Swapping side chains on a minibinder for a Treponema 2Fe-2S protein

The target was a 2Fe-2S iron-sulfur cluster binding domain-containing protein from Treponema sp., possibly just one domain of it.

Target sequence: MKIQFTLNNKPCLIDSDPSEKLIDVLRRENLSSVKQGCMSTSCGSCYVLLDNKAVASCHIPVGITIGSEIITLEYFSKTDFYSDIMKGFEKAGVSMCGYCNAGKIFLAYEILNILNEPSRDKIKLIAARINDCCVEQNTFINGILYAYSIHFDKEKLRKNGH

Starting binder: MTKEEKKEAIKQLGYKYKEKAEEIENEAKKAYLEILYTQMVKLAEALINNPEDRKELIEMSDSFDAEEAKQFLRELAEIL

Every structure and binding outcome here is a computed prediction, with no experimental measurement behind it.

Round 1. When Q39L was modeled on the starting design, which served as the first reference, the complex was about as stable as before. Gln39, on the binder's second helix, had rested against the target's Leu50 and Ile64 while hydrogen bonding to its Asp51 and Ser68. Leucine kept the nonpolar contacts, but its side chain cannot form hydrogen bonds. Either those bonds were worth little, or a greasier fit made up for losing them. The reference kept Gln39.

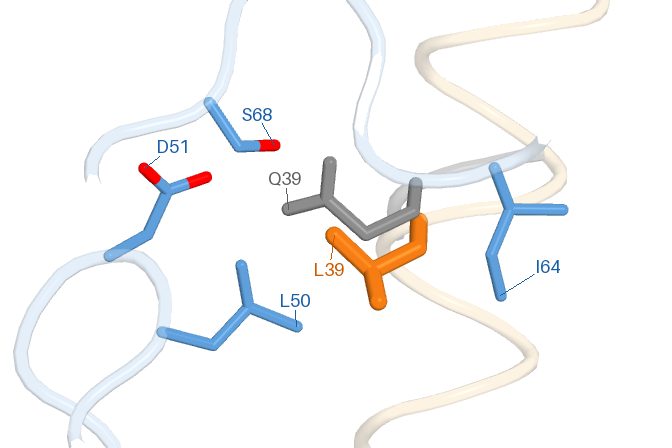
Q39L beside the target's Leu50, Asp51, Ile64 and Ser68, with the old side chain in gray, the new one in orange and target residues in blue. Dashes in these pictures mark polar contacts in a single prediction; only those that persist from model to model count as bonds in the text.

Round 2. Per the model, the pair I35E and K42Y probably impaired recognition of the target severely. In the reference, the binder's Ile35 lay against the target's Lys53 and Val55, and Lys42, further along the same helix, made a salt bridge with the target's Asp51. The variant could not be placed reliably, so there were no new contacts to read. It may have suffered from a charge set beside a nonpolar valine, from the removal of Asp51's positive partner, or from both. Neither swap was kept.

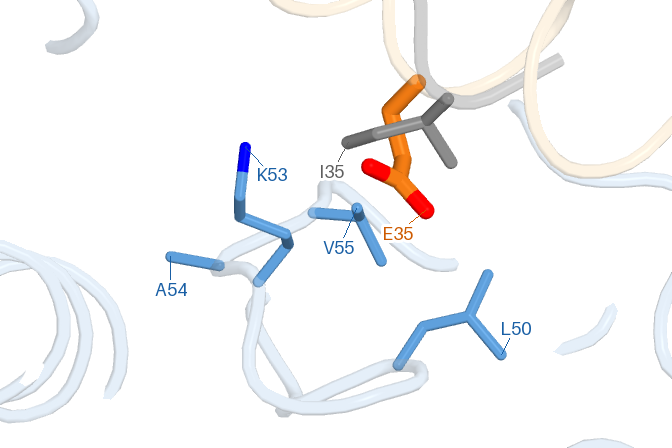
I35E with the target's Leu50, Lys53, Ala54 and Val55.

Round 3. With L43Y, interaction with the target was predicted to be disfavoured. Leu43, on the binder's second helix, had leaned on the target's Ile66. Tyrosine held that contact and reached the target's Met1 as well, so the contacts alone did not explain the decline. Perhaps a large ring with a polar tip suited this spot less well than a compact aliphatic side chain. Leu43 stayed.

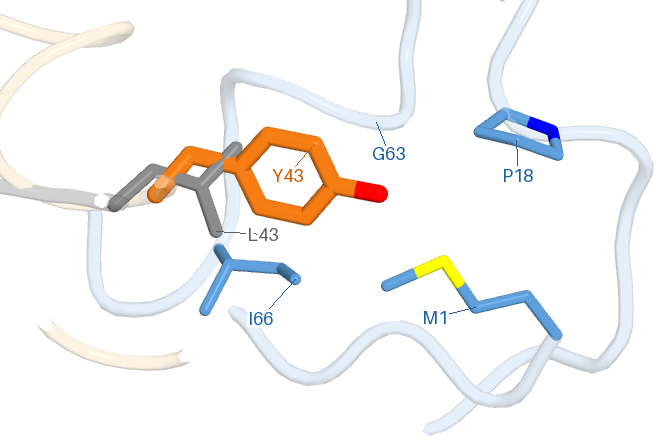
L43Y near the target's Met1, Pro18, Gly63 and Ile66.

Round 4. The binder was modified through K42L, and its predicted affinity for the target fell. The salt bridge from the binder's Lys42 to the target's Asp51 disappeared, and the shorter, uncharged leucine found no lasting partner. The binder's Gln39, a helical turn away, also lost its hydrogen bonds to the target's Asp51 and Ser68. Since round 1 had given up those bonds at no apparent net cost, the missing salt bridge was the likelier cause. The reference was unchanged.

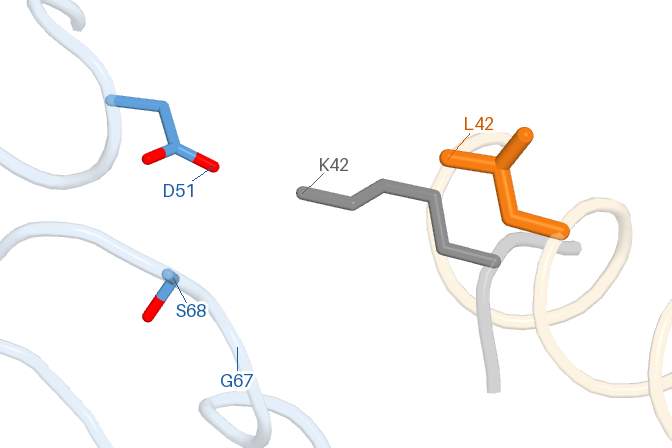
K42L opposite the target's Asp51, Gly67 and Ser68.

Round 5. When E59K was modeled, the stability of the complex was essentially unaffected. Glu59, on the binder's third helix, had no consistent contact with the target, and lysine only grazed the target's Asp17 and Ser19. Putting a positive charge near an aspartate can look attractive, but charges at a wet, mobile edge often contribute little, which may have been the case here. The swap was not carried forward.

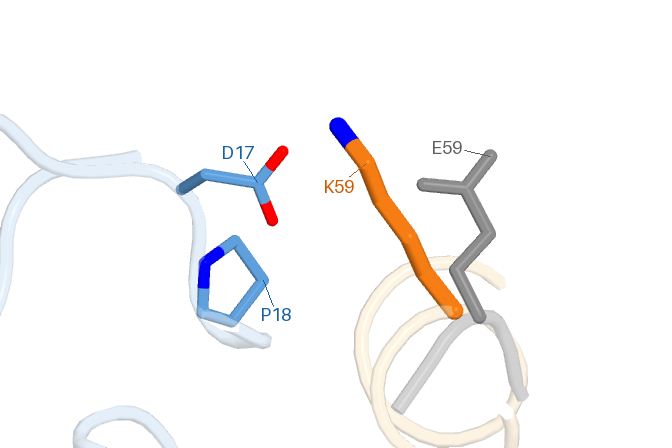
E59K alongside the target's Asp17 and Pro18.

Round 6. According to the model, F64L probably left recognition of the target intact. The binder's Phe64, in the loop after the third helix, had covered the target's Pro61 and Ile64. The smaller leucine touched only Pro61, while the binder's Met60 picked up a contact with that same proline. The nonpolar patch seemed able to rearrange around a smaller residue, suggesting that an aromatic ring was not essential. With nothing gained, Phe64 remained.

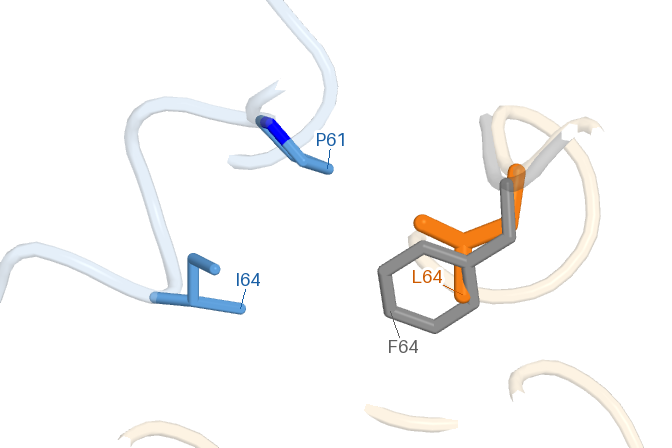
F64L with the target's Pro61 and Ile64.

Round 7. In the variant carrying E27W and D53M, the computed interaction was less favourable. On the binder's second helix, tryptophan lay against the target's Leu125 just as Glu27 had. On the third, methionine met the target's Met1 just as Asp53 had. Both swaps traded an acid for a nonpolar side chain without finding a new partner. The contact pattern offered no explanation for the drop, and neither swap could be singled out. Both were dropped.

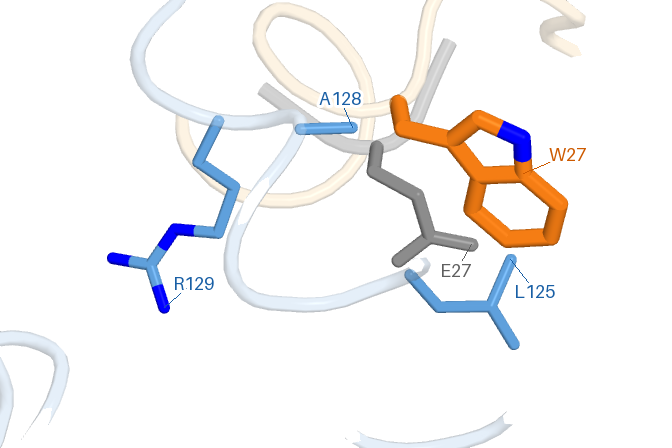
E27W next to the target's Leu125, Ala128 and Arg129.

Round 8. I35L and K42R went into the binder together, and its predicted affinity fell. Leu35 still touched the target's Val55 but no longer its Lys53, perhaps because leucine branches at a different carbon from isoleucine. Arg42 preserved the salt bridge to the target's Asp51 and hydrogen bonded to the backbone of its Gly67, while the binder's Gln39 lost its bond to the target's Ser68. Both swaps were chemically conservative, yet each changed the shape of a side chain, and either could have been responsible. The reference stood.

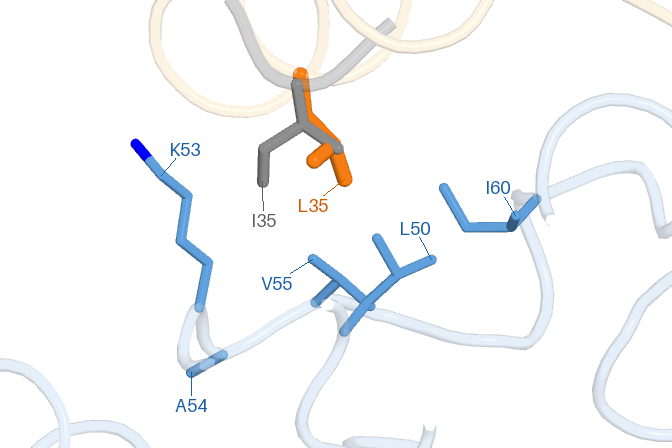
I35L among the target's Leu50, Lys53, Ala54, Val55 and Ile60.

Round 9. Modeling A28M together with E59D destabilized the complex. Ala28, on the binder's second helix, had sat against the target's Arg129, and methionine did the same without reaching anything new. Aspartate at binder position 59 stayed clear of the target, as glutamate had. The contacts did not account for the result. Extra bulk at position 28 may have been awkward, or aspartate, a poorer helix former than glutamate, may have unsettled the third helix. Neither swap was retained.

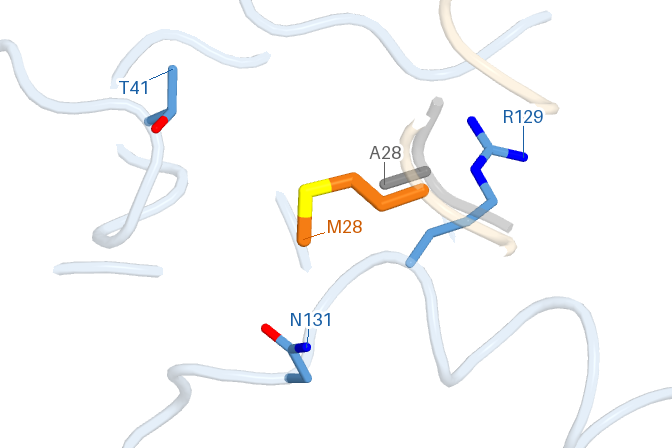
A28M near the target's Thr41, Arg129 and Asn131.

Round 10. Per the model, L36H with E56Y probably enhanced recognition of the target. Leu36, on the binder's second helix, had offered only a nonpolar contact with the target's Ile64. Histidine kept it and added a hydrogen bond to the backbone of the target's His59, a bond the binder's Tyr32 gave up. On the third helix, Glu56 had touched the target's Met1, whereas tyrosine spread across both Met1 and Pro18, plausibly because a flat ring suits those nonpolar surfaces. Elsewhere, the binder's Lys42 gained a hydrogen bond to the target's Ser68, and its Met60 lost touch with the target's Ile64. The credit could not be divided between the swaps, and both entered the new reference.

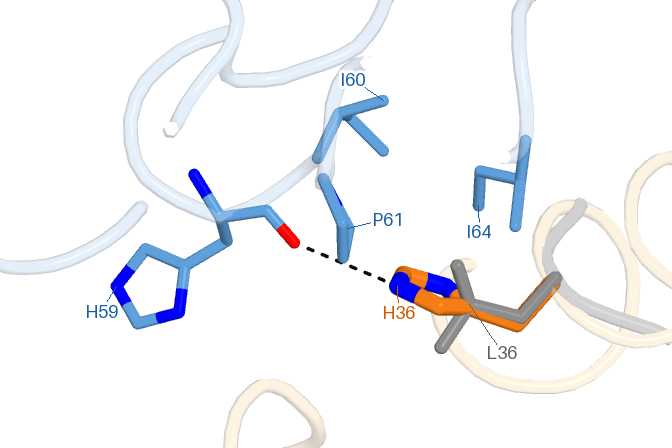
L36H with the target's His59, Ile60, Pro61 and Ile64.

Round 11. With K42R and M60F, the predicted interaction was strongly disfavoured. In the new reference, the binder's Lys42 engaged the target's Asp51, Ser68 and Gly67 backbone. Arginine kept the salt bridge and backbone bond and pressed against the target's Ile66 and Gly67, but neither it nor the binder's Gln39 bonded to Ser68 any longer. On the third helix, Phe60 covered the target's Pro18, Pro61 and Gly63, as Met60 had, and added Ile64. A rigid ring may have fitted worse than flexible methionine, though the arginine could share the blame. Touching more residues had not helped, and both swaps were discarded.

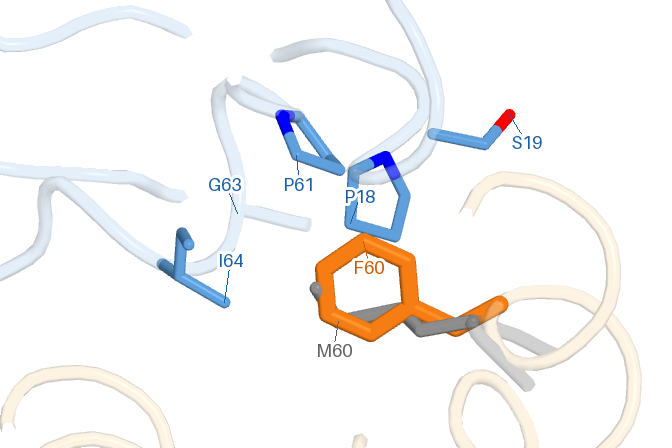
M60F among the target's Pro18, Ser19, Pro61, Gly63 and Ile64.

Round 12. The binder received K42R and Y56E, and its computed affinity declined. Arg42 again held the target's Asp51 and Gly67 backbone, and again both it and the binder's Gln39 lacked a bond to the target's Ser68. Back at glutamate, binder position 56 only skimmed the target's Met1 and Pro18. The binder's Met60 regained the target's Ile64, but its His36 lost the bond to the target's His59 backbone. This fitted a useful role for Tyr56, although the accompanying arginine prevented a clean test. The reference kept Lys42 and Tyr56.

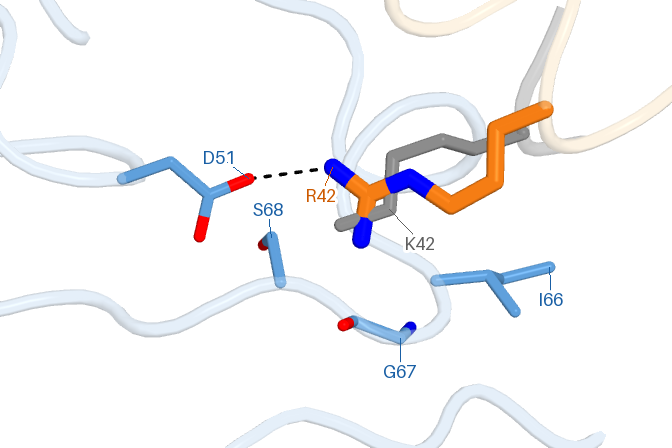
K42R facing the target's Asp51, Ile66, Gly67 and Ser68.

Round 13. When E59F and M60K were modeled together, the complex was heavily destabilized. In the reference, the binder's Glu59 made a backbone hydrogen bond with the target's Ser19, and its Met60 nestled against the target's Pro18, Pro61 and Gly63. No trustworthy binding arrangement emerged for the variant. Forcing a charged lysine into that largely nonpolar site was a plausible cause, especially as position 59 had tolerated a change in round 5, but phenylalanine was never tested there alone. Neither swap went forward.

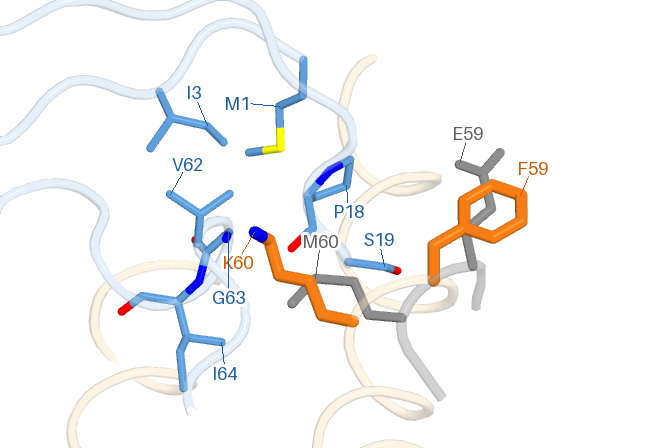
M60K and E59F laid onto the reference pose, with the target's Met1, Ile3, Pro18, Ser19, Val62, Gly63 and Ile64.

Round 14. The model indicated that Y32E probably improved recognition of the target. Tyr32, on the binder's second helix, had merely rested on the target's His59 since round 10. Glutamate stayed in contact and also hydrogen bonded to that histidine, and a carboxylate is a natural partner for an imidazole ring. Around it, the binder's Asp65 lost its own bond to His59, its His36 moved off the target's Ile64, and its Ser63 traded simple contact with the target's Ser19 for a hydrogen bond. The gain belonged to this single swap, though it may have come partly through those adjustments. Glu32 joined the reference.

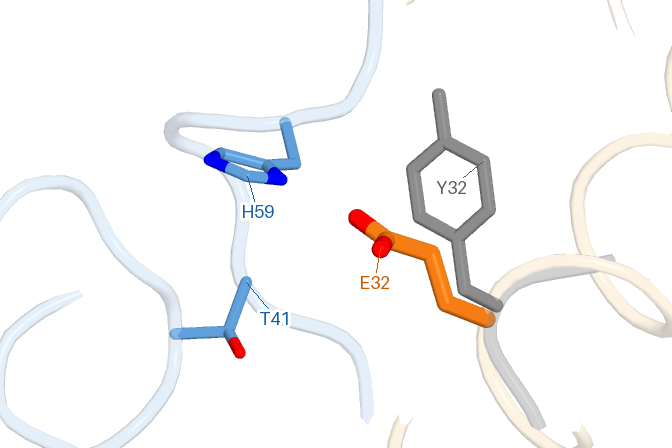
Y32E beside the target's Thr41 and His59.

Round 15. Under K42Y plus D53L, interaction with the target was predicted to be far less favourable. The binder's Asp53 had only brushed the target's Met1, whereas its Lys42 had tied together the target's Asp51, Gly67 and Ser68. As in round 2, which also included K42Y, the model found no convincing way to dock the variant. That repetition pointed toward the loss of the lysine, without clearing Leu53. Both swaps were left behind.

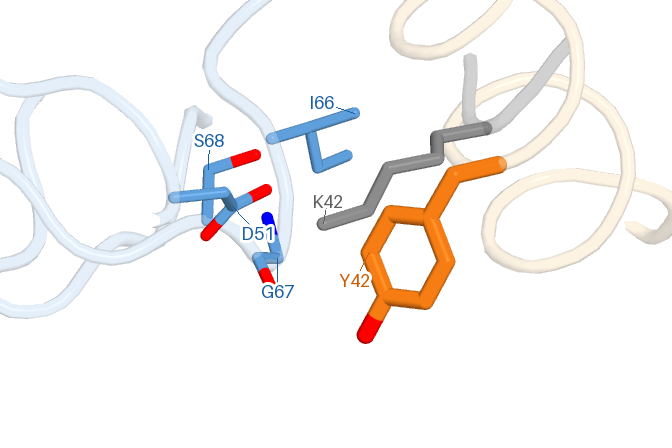
K42Y laid onto the reference pose, with the target's Asp51, Ile66, Gly67 and Ser68.

The best design overall was the reference from round 14, carrying Y32E, L36H and E56Y. It was predicted to bind far better than the start, with a confidently modeled interface.

Final binder: MTKEEKKEAIKQLGYKYKEKAEEIENEAKKAELEIHYTQMVKLAEALINNPEDRKYLIEMSDSFDAEEAKQFLRELAEIL

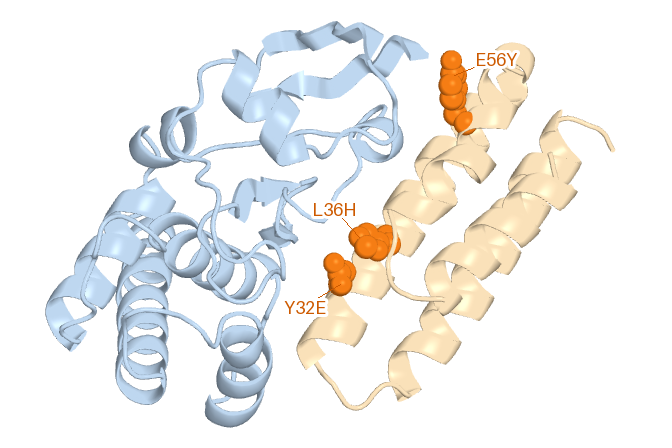
The whole final complex, with the target in pale blue, the binder in pale orange and the side chains that differ from the start as orange spheres.

On the binder's second helix, the predictions favored well-placed polar groups. Lys42 served the target's Asp51, Gly67 and Ser68, and every variant replacing it fared worse, even with arginine, though only leucine was tested alone. The target's His59 was best met by hydrogen-bonding partners, Glu32 and, at its backbone, His36. Between these sites, the favored design kept aliphatic Ile35 on the target's Val55 and Leu43 on its Ile66, while position 39 accepted glutamine or leucine against the target's Leu50 and Ile64. At the far end, the binder's Glu27 formed a salt bridge with the target's Arg129, which also lay against the binder's small Ala31.

On the third helix and the following loop, the predictions favored nonpolar cover: Tyr56 over the target's Met1 and Pro18, flexible Met60 against its Pro18, Pro61 and Gly63, and phenylalanine or leucine at position 64 on its Pro61. The binder's Ser63 added hydrogen bonds to the target's Ser19 and Lys21. The predictions argued against replacing Lys42 or putting tyrosine at position 43. More tentatively, since those swaps came in pairs, they also argued against charges at binder positions 35 and 60 and extra bulk at 27, 28 and 60.